Designing a minibinder against CheY from Propionispora

The target was CheY from Propionispora, a response regulator of the two-component chemotaxis family. Its site spanned two helical stretches and a loop. One stretch carried Ile36, Leu39, Glu40 and Arg43, the other carried Ala63, Lys66, Ile67, Ser69, Glu70 and Ile71, and the loop contributed Pro57, Pro58 and Pro59. All structures and outcomes here were computed, and none was tested by experiment.

Target sequence: MPRILIVDDSRLFRDSLKKMIEPRLSSEYAEAANGIEALEKHRSFQPDIIFTGIVMPPPDGIALLKIISEIDNKAVLVIISALGSQPAVYKECMTAGAFAVLTKPLKHEMILSVINSIQSELKIGV

Starting binder: FFFFFAYFQFLRLFKEYIEEFFRRRREGGGSDERYKKLLRIFEEVAKAIEEFEEEEERKMRRKQR

Modelled complex:
Amino acid sequence: MPRILIVDDSRLFRDSLKKMIEPRLSSEYAEAANGIEALEKHRSFQPDIIFTGIVMPPPDGIALLKIISEIDNKAVLVIISALGSQPAVYKECMTAGAFAVLTKPLKHEMILSVINSIQSELKIGV
Amino acid sequence: FFFFFAYFQFLRLFKEYIEEFFRRRREGGGSDERYKKLLRIFEEVAKAIEEFEEEEERKMRRKQR
Repeated sequence: MPRILIVDDSRLFRDSLKKMIEPRLSSEYAEAANGIEALEKHRSFQPDIIFTGIVMPPPDGIALLKIISEIDNKAVLVIISALGSQPAVYKECMTAGAFAVLTKPLKHEMILSVINSIQSELKIGV
Repeated sequence: FFFFFAYFQFLRLFKEYIEEFFRRRREGGGSDERYKKLLRIFEEVAKAIEEFEEEEERKMRRKQR
């Protein structure tokens, strides 16, 4: 059962994302409202998958990507942001170690597609 | 009233990550290049936190008028 960390300052968004994921992937969840909480949860919860926004008080979502990808080579990091359609932002996220970048507003099809891709990645050694 | 709470929390978290890095290095896991990259990232993020907290403090002063 994968462990999913959701990082976003909006509780409403975090709840919405969980409802999109739950029908497709049975998971354990942790949440963070900011980057500091996200780093604390990364250590304590040991997530397999991290969904994070970009825009928040530092450390922001790109900083989280950079830090976590250097210290954890197993976690799958997915960016969700309204900025995700900007080519420079997309490139920076992918260079920093993002598995995928999803542009808000989220559609169910986007979540399904990324979950299918993640399941392939996590099951490579199974 | 201490406004740099996030900055000190980040320093504590970074210290824990560095200790884990050196533990792995003694066990053959880490490399000098990864350490240098992590240190550069840390310095950038710490500066961003400090700047953010300083700006928030300035905003608080303006609103208290």

The 65-residue binder met the site with two helices, the first lying mainly along the target's Ile36 to Arg43 and the second running from its Glu70 to the prolines. Each trial was built on and compared with the best design so far, called the reference.

Trial 1 put asparagine in place of Lys37, threonine in place of Leu38 and tyrosine in place of Ala48. Predicted affinity weakened sharply. In the reference, Lys37 formed a salt bridge with the target's Glu70, Leu38 lay against Glu70 and Ile71, and Ala48 touched Pro58. The variant could not be placed reliably, so the damage could not be traced to any one substitution.

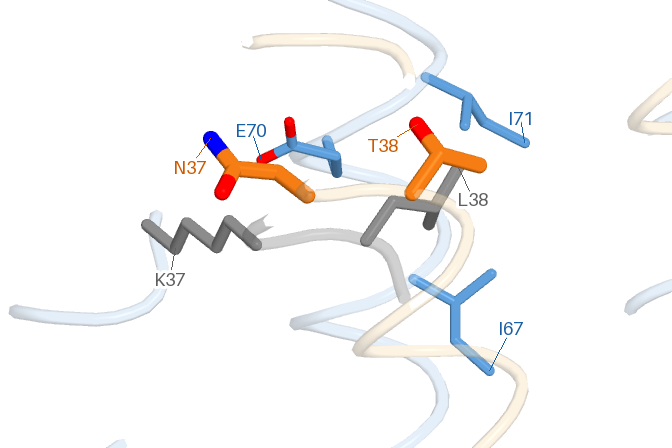
Threonine in place of Leu38 and asparagine in place of Lys37 near the target's Ile67, Glu70 and Ile71, with old side chains gray, new ones orange and target residues blue. Only one of the repeated predictions is pictured each time, with dashes for its possible hydrogen bonds; some don't hold up in repeat predictions, and the text doesn't count them.

Trial 2 put alanine in place of Phe5, methionine in place of Phe14, isoleucine in place of Tyr17 and glutamine in place of Phe21. The predicted binding outlook was positive, and all were carried forward. Ile17 kept the tyrosine's contacts with the target's Arg43 and Ile71 but gave up Ile67 and the hydrogen bonds to His42 and the Leu39 backbone. Gln21 newly reached Ile71, while positions 5 and 14 made no steady contact before or after. The binder's Ile41 and Phe42 settled against the target's Ile67, and its Glu20 paired with the target's Arg43. Smaller side chains may have let the helices seat better, though none was tested alone.

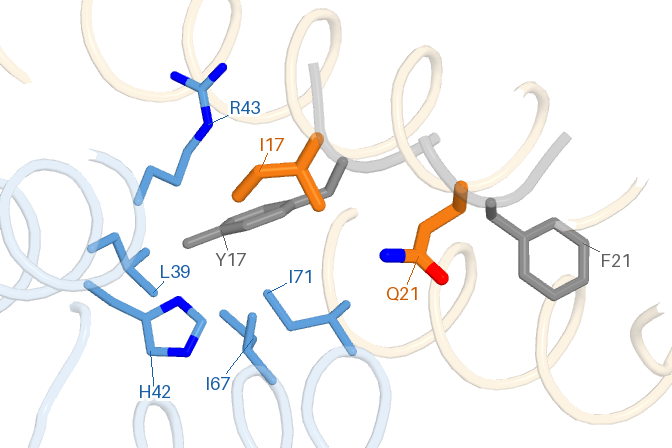
Isoleucine in place of Tyr17 and glutamine in place of Phe21, with the target's Leu39, His42, Arg43, Ile67 and Ile71.

Trial 3 put lysine in place of Arg34, asparagine in place of Ile49 and methionine in place of Phe52. Once these were introduced, the binder was predicted to hold much more weakly, and no dependable arrangement emerged. Arg34 had bonded to the backbone and side chain of the target's Glu70, while Ile49 and Phe52 had covered the proline loop. Disturbing both ends of the second helix's contact face may have been too much.

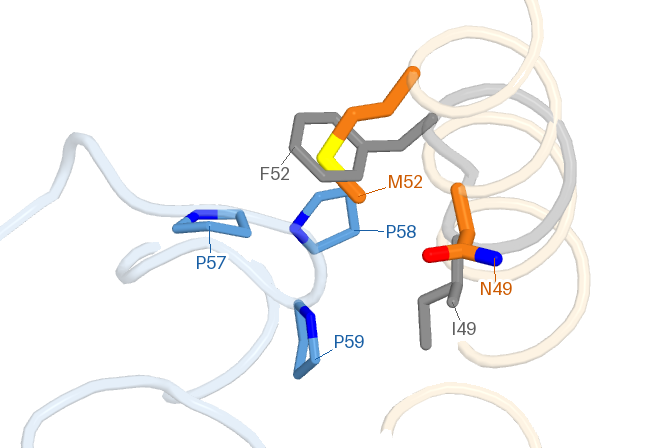
Methionine in place of Phe52 and asparagine in place of Ile49 beside the target's Pro57, Pro58 and Pro59.

Trial 4 put valine in place of Ile49. The direction of predicted binding was upward, and this became the reference. Valine kept the target's Pro58 but released Pro59, which the binder's Phe10 picked up while leaving Ile67. The binder's Leu38 gained Ile67 and Glu70. A shorter, still nonpolar side chain apparently allowed a better fit along the site.

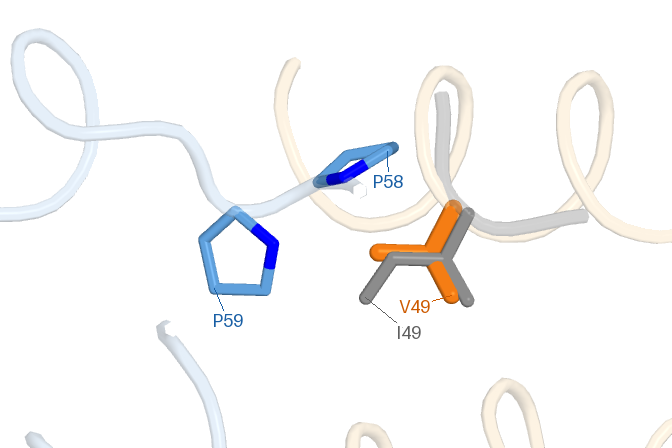
Valine in place of Ile49, with the target's Pro58 and Pro59.

Trial 5 put alanine in place of Lys37. The modelled complex was about as tight as the reference, which stayed. Alanine only grazed the target's Glu70, so the salt bridge disappeared, as did the binder's Arg34 hydrogen bond to that residue's backbone. The lysine's ion pair seemed dispensable, as solvent-exposed ones often are.

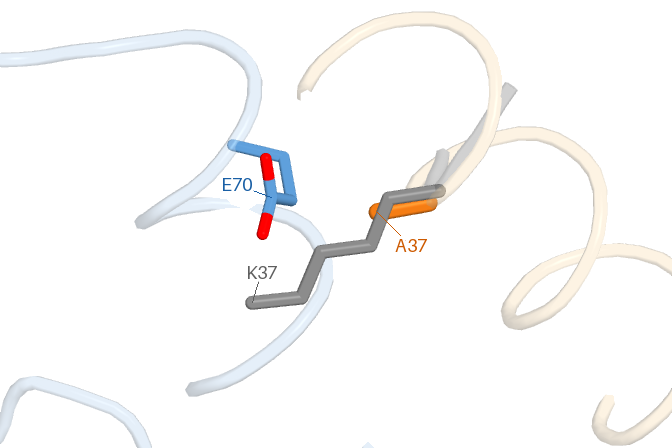
Alanine in place of Lys37 near the target's Glu70.

Trial 6 put arginine in place of Lys37. This left predicted affinity as it was, and lysine was retained. Arginine reproduced the contact and salt bridge with the target's Glu70, while the binder's Arg34 lost its own bridge to that glutamate.

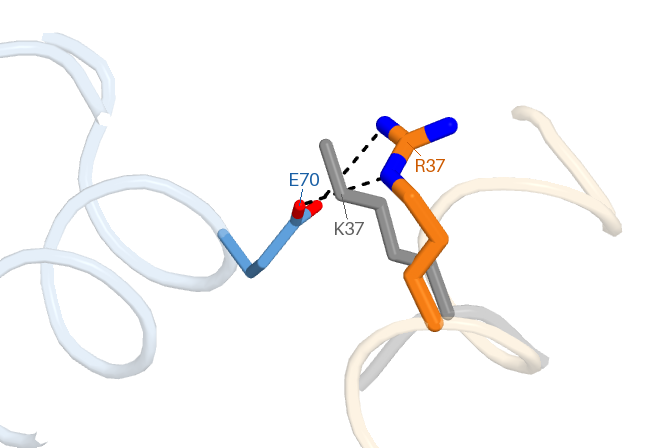
Arginine in place of Lys37 near the target's Glu70.

Trial 7 put tyrosine in place of Gln9, methionine in place of Phe10, glutamine in place of Leu13 and arginine in place of Phe52. The computed outlook was strongly negative, with no trustworthy placement on the target. Gln9 had touched the target's Ile36 and hydrogen-bonded to Glu40, Phe10 had met Ile36 and Pro59, Leu13 had met Leu39 and Glu40, and Phe52 had covered Pro57 and Pro58. Losing nonpolar cover on both helices was a plausible cause.

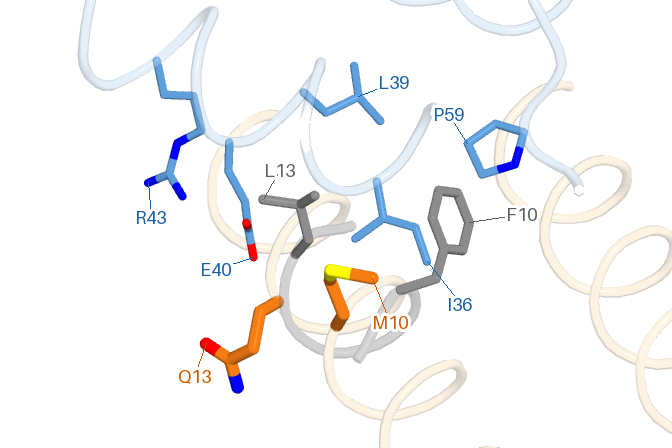
Methionine in place of Phe10 and glutamine in place of Leu13, laid onto the earlier design's pose, with the target's Ile36, Leu39, Glu40, Arg43 and Pro59.

Trial 8 put alanine in place of Gln9, arginine in place of Lys37 and threonine in place of Val45. With these, the binder was predicted to be neither tighter nor weaker, and none was kept. Ala9 lost the target's Ile36 and Glu40, Arg37 preserved the Glu70 salt bridge, and Thr45, similar in shape to valine, still rested on Pro59. The glutamine's hydrogen bond appeared to matter little.

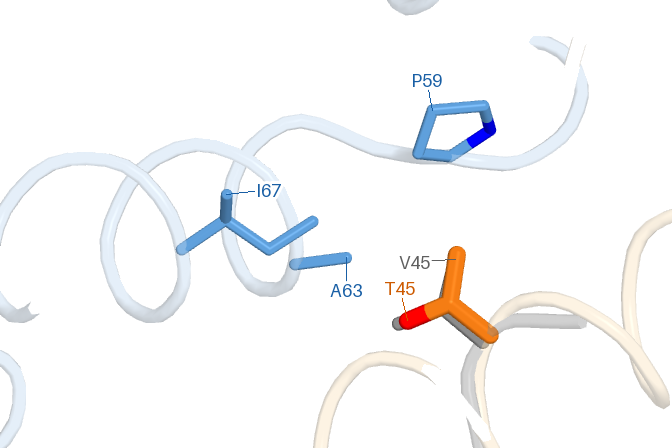
Threonine in place of Val45, with the target's Pro59, Ala63 and Ile67.

Trial 9 put valine in place of Leu13, lysine in place of Arg26 and arginine in place of the binder's Glu43. Predicted binding moved upward, and all were carried forward. Val13 kept leucine's contacts with the target's Leu39 and Glu40, and the other two positions had no steady contact before or after. The binder's Met14 gained the target's Ile67 as Leu38 and Phe42 left it, Ile17 gained Leu39, and Arg34 lay against Glu70. The binder's Gln9 lost its hydrogen bond to Glu40. The smaller valine may have let the first helix settle closer, but its effect was not isolated.

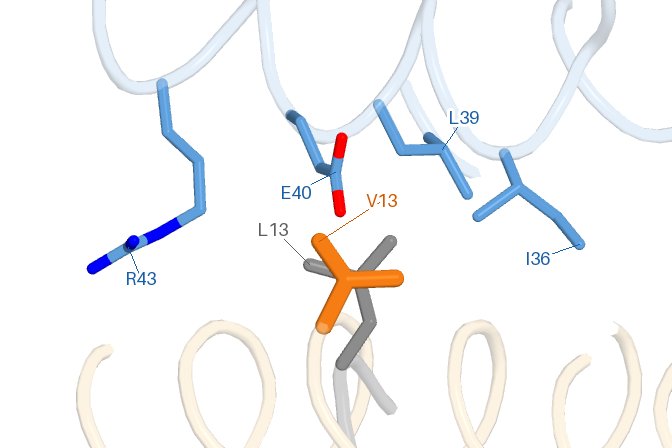
Valine in place of Leu13, with the target's Ile36, Leu39, Glu40 and Arg43.

Trial 10 put proline in place of Glu16. The complex was predicted to be no different in strength, and the reference stayed. A salt bridge with the target's Arg43 became a simple nonpolar contact, while the binder's Val13 gained the target's Ile36 and Ile17 lost Leu39. Proline usually strains a helix, but no net cost showed here.

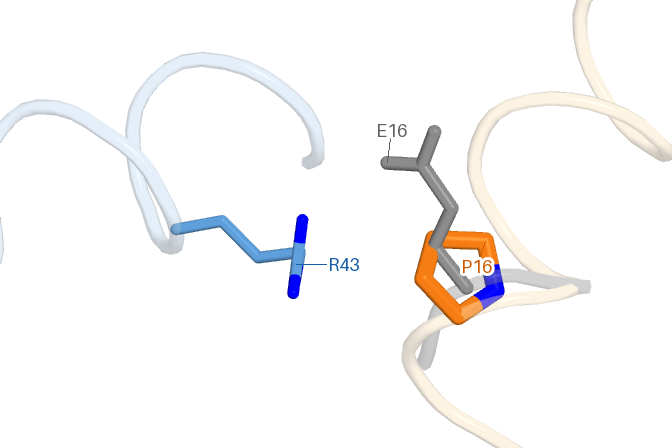
Proline in place of Glu16 beside the target's Arg43.

Trial 11 put leucine in place of Glu16. Predicted affinity again held steady, and glutamate was retained. Leucine also leaned on the target's Arg43 without a salt bridge, suggesting that the charge was optional. The binder's Leu38 and Phe42 took over the target's Ile67 from Met14, and Val45 lost Ala63.

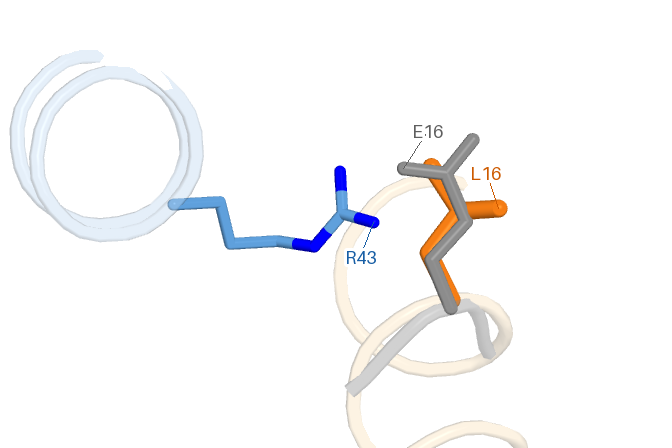
Leucine in place of Glu16 beside the target's Arg43.

Trial 12 put tyrosine in place of Phe10, alanine in place of Ile17 and arginine in place of Ala48. The modelled binding outlook was negative. Tyr10 kept the target's Ile36, Leu39 and Pro59 but lost Ile67, which Phe10 reached in this reference. Ala17 kept Ile71 but lost Leu39 and Arg43. Arg48 still touched Pro58, and the binder's Val45 left Ala63. Thinner packing over the nonpolar middle of the site probably contributed.

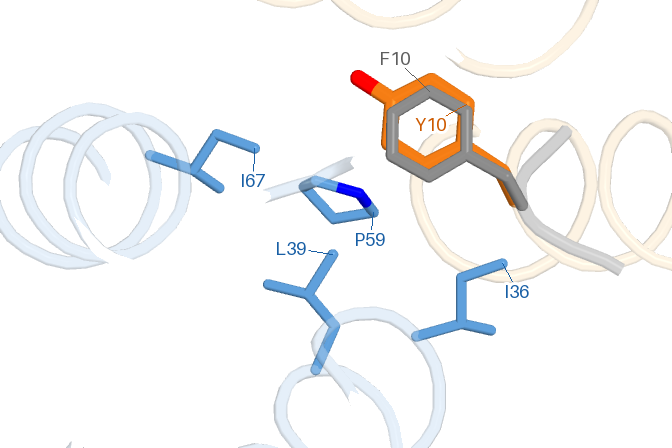
Tyrosine in place of Phe10, with the target's Ile36, Leu39, Pro59 and Ile67.

Trial 13 put aspartate in place of Ala48. The binder was expected to hold neither more nor less tightly, so alanine stayed. Aspartate touched the target's Pro58 as alanine had, perhaps with its charge facing solvent.

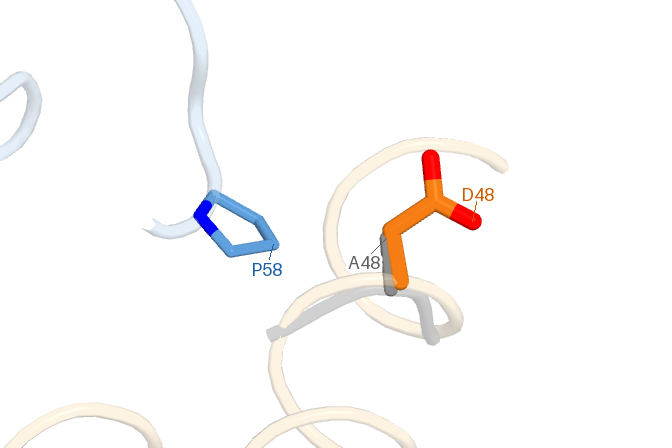
Aspartate in place of Ala48 beside the target's Pro58.

Trial 14 put tyrosine in place of Phe10, asparagine in place of Gln21 and glutamine in place of Arg34. Predicted binding went steeply downward. Tyr10 again lost the target's Ile67, and Val45 again lost Ala63. The shorter Asn21 hardly reached Ile71, and Gln34 only brushed Glu70, without arginine's hydrogen bonds to the backbone of Ser69 and Glu70. The tyrosine's hydroxyl may have suited its nonpolar surroundings poorly, and the loosened hold around Glu70 and Ile71 may have added to the cost.

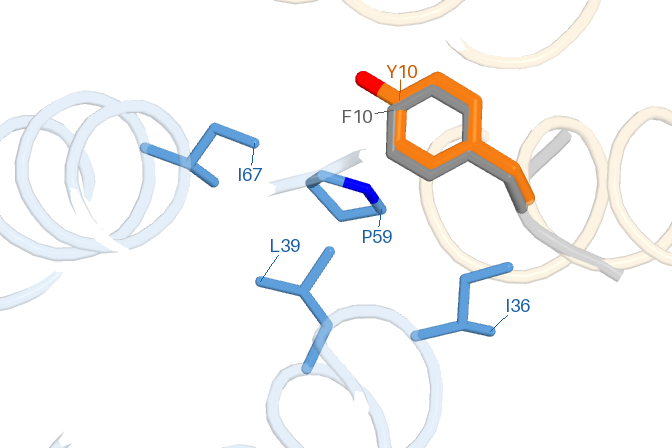
Tyrosine in place of Phe10 amid the target's Ile36, Leu39, Pro59 and Ile67.

Trial 15 put leucine in place of Gln21, threonine in place of Val49 and arginine in place of Phe52. The modelled complex was far looser than with the reference. Leu21 still met the target's Ile71 and Arg52 still lay along Pro57 and Pro58, but Thr49 scarcely reached Pro58. On the binder's first helix, Phe10 lost Leu39, Met14 lost Ile67 and Ile17 lost Arg43, despite some new contacts from the second helix. Proline rings offer a largely nonpolar surface, so polar groups at 49 and 52 were plausible culprits.

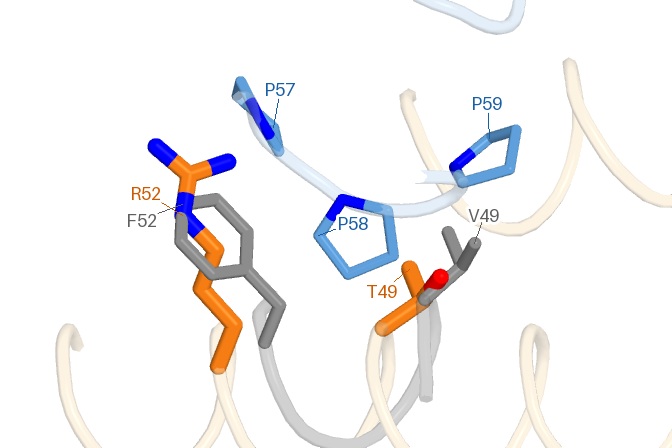
Arginine in place of Phe52 and threonine in place of Val49, with the target's Pro57, Pro58 and Pro59.

Trial 16 put tyrosine in place of Phe52. Predicted affinity was essentially unchanged, and phenylalanine stayed. The ring still covered the target's Pro57 and Pro58, although the binder's Arg34 no longer lay against Glu70. Of the replacements tried at 52, only this aromatic one appeared in a design that held its ground, though the others came with further substitutions.

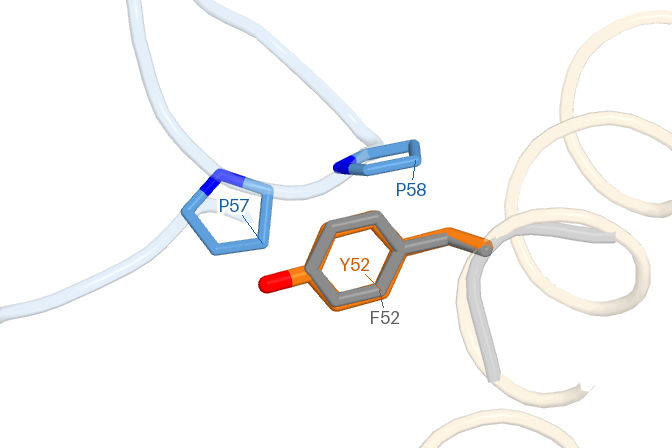
Tyrosine in place of Phe52 beside the target's Pro57 and Pro58.

Trial 17 put arginine in place of Ile41. The predicted outlook for binding was strongly negative. Arginine still touched the target's Lys66 and Ile67 but brought its positive charge close to that of Lys66. The binder's Arg34 and Leu38 drew away from Glu70, and Phe42 replaced Met14 on Ile67. Repulsion, together with a charge beside a nonpolar patch, was the likely reason.

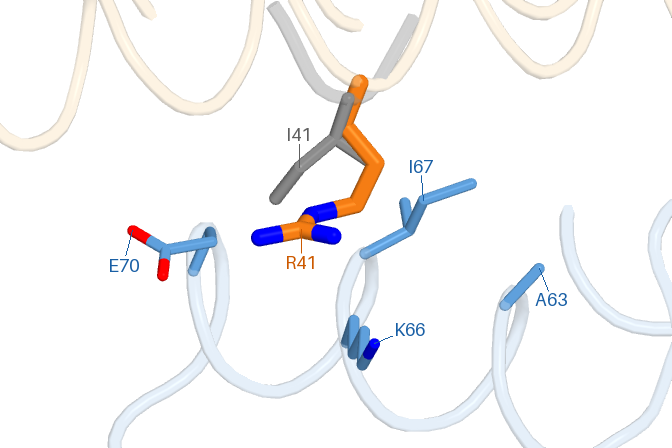
Arginine in place of Ile41, with the target's Ala63, Lys66, Ile67 and Glu70.

The best design overall came from trial 9 and carried the substitutions of trials 2, 4 and 9. It was predicted to bind far better than the start, with a confidently modelled interface.

Final binder: FFFFAAYFQFLRVMKEIIEEQFRRRKEGGGSDERYKKLLRIFREVAKAVEEFEEEEERKMRRKQR

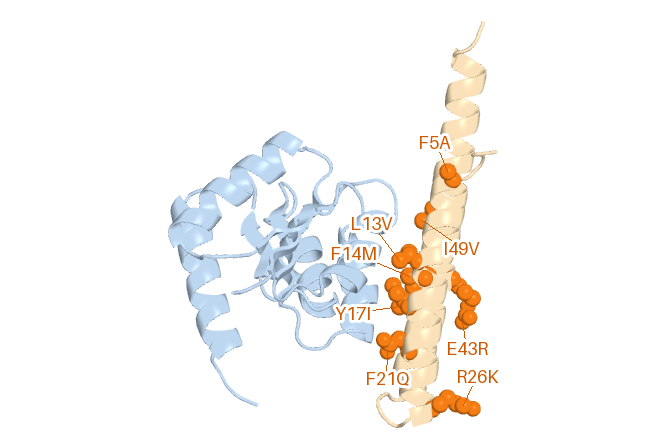
The whole final complex, with the target pale blue, the binder pale orange and the side chains that differ from the start as orange spheres.

The predictions favored a close, mostly nonpolar fit. On the first helix, that meant phenylalanine at 10 among the target's Ile36, Leu39, Pro59 and Ile67, with compact branched side chains at 13 and 17 over Leu39 and methionine at 14 against Ile67. On the second, it meant leucine at 38 and isoleucine at 41 along the target's Lys66 to Ile71, then valine at 45 and 49 and an aromatic ring at 52 over the prolines. Arginine at 34, bonded to the target's backbone, and glutamine at 21, against Ile71, looked worth keeping, though neither was tested alone. The salt bridges from binder positions 16 and 37 appeared optional, and 48 accepted aspartate. The clearest thing to avoid was a positive charge at 41, next to the target's Lys66. On evidence from combined substitutions only, the predictions also disfavored replacing Phe10, cutting 17 back to alanine, and putting polar residues at 49 or non-aromatic ones at 52.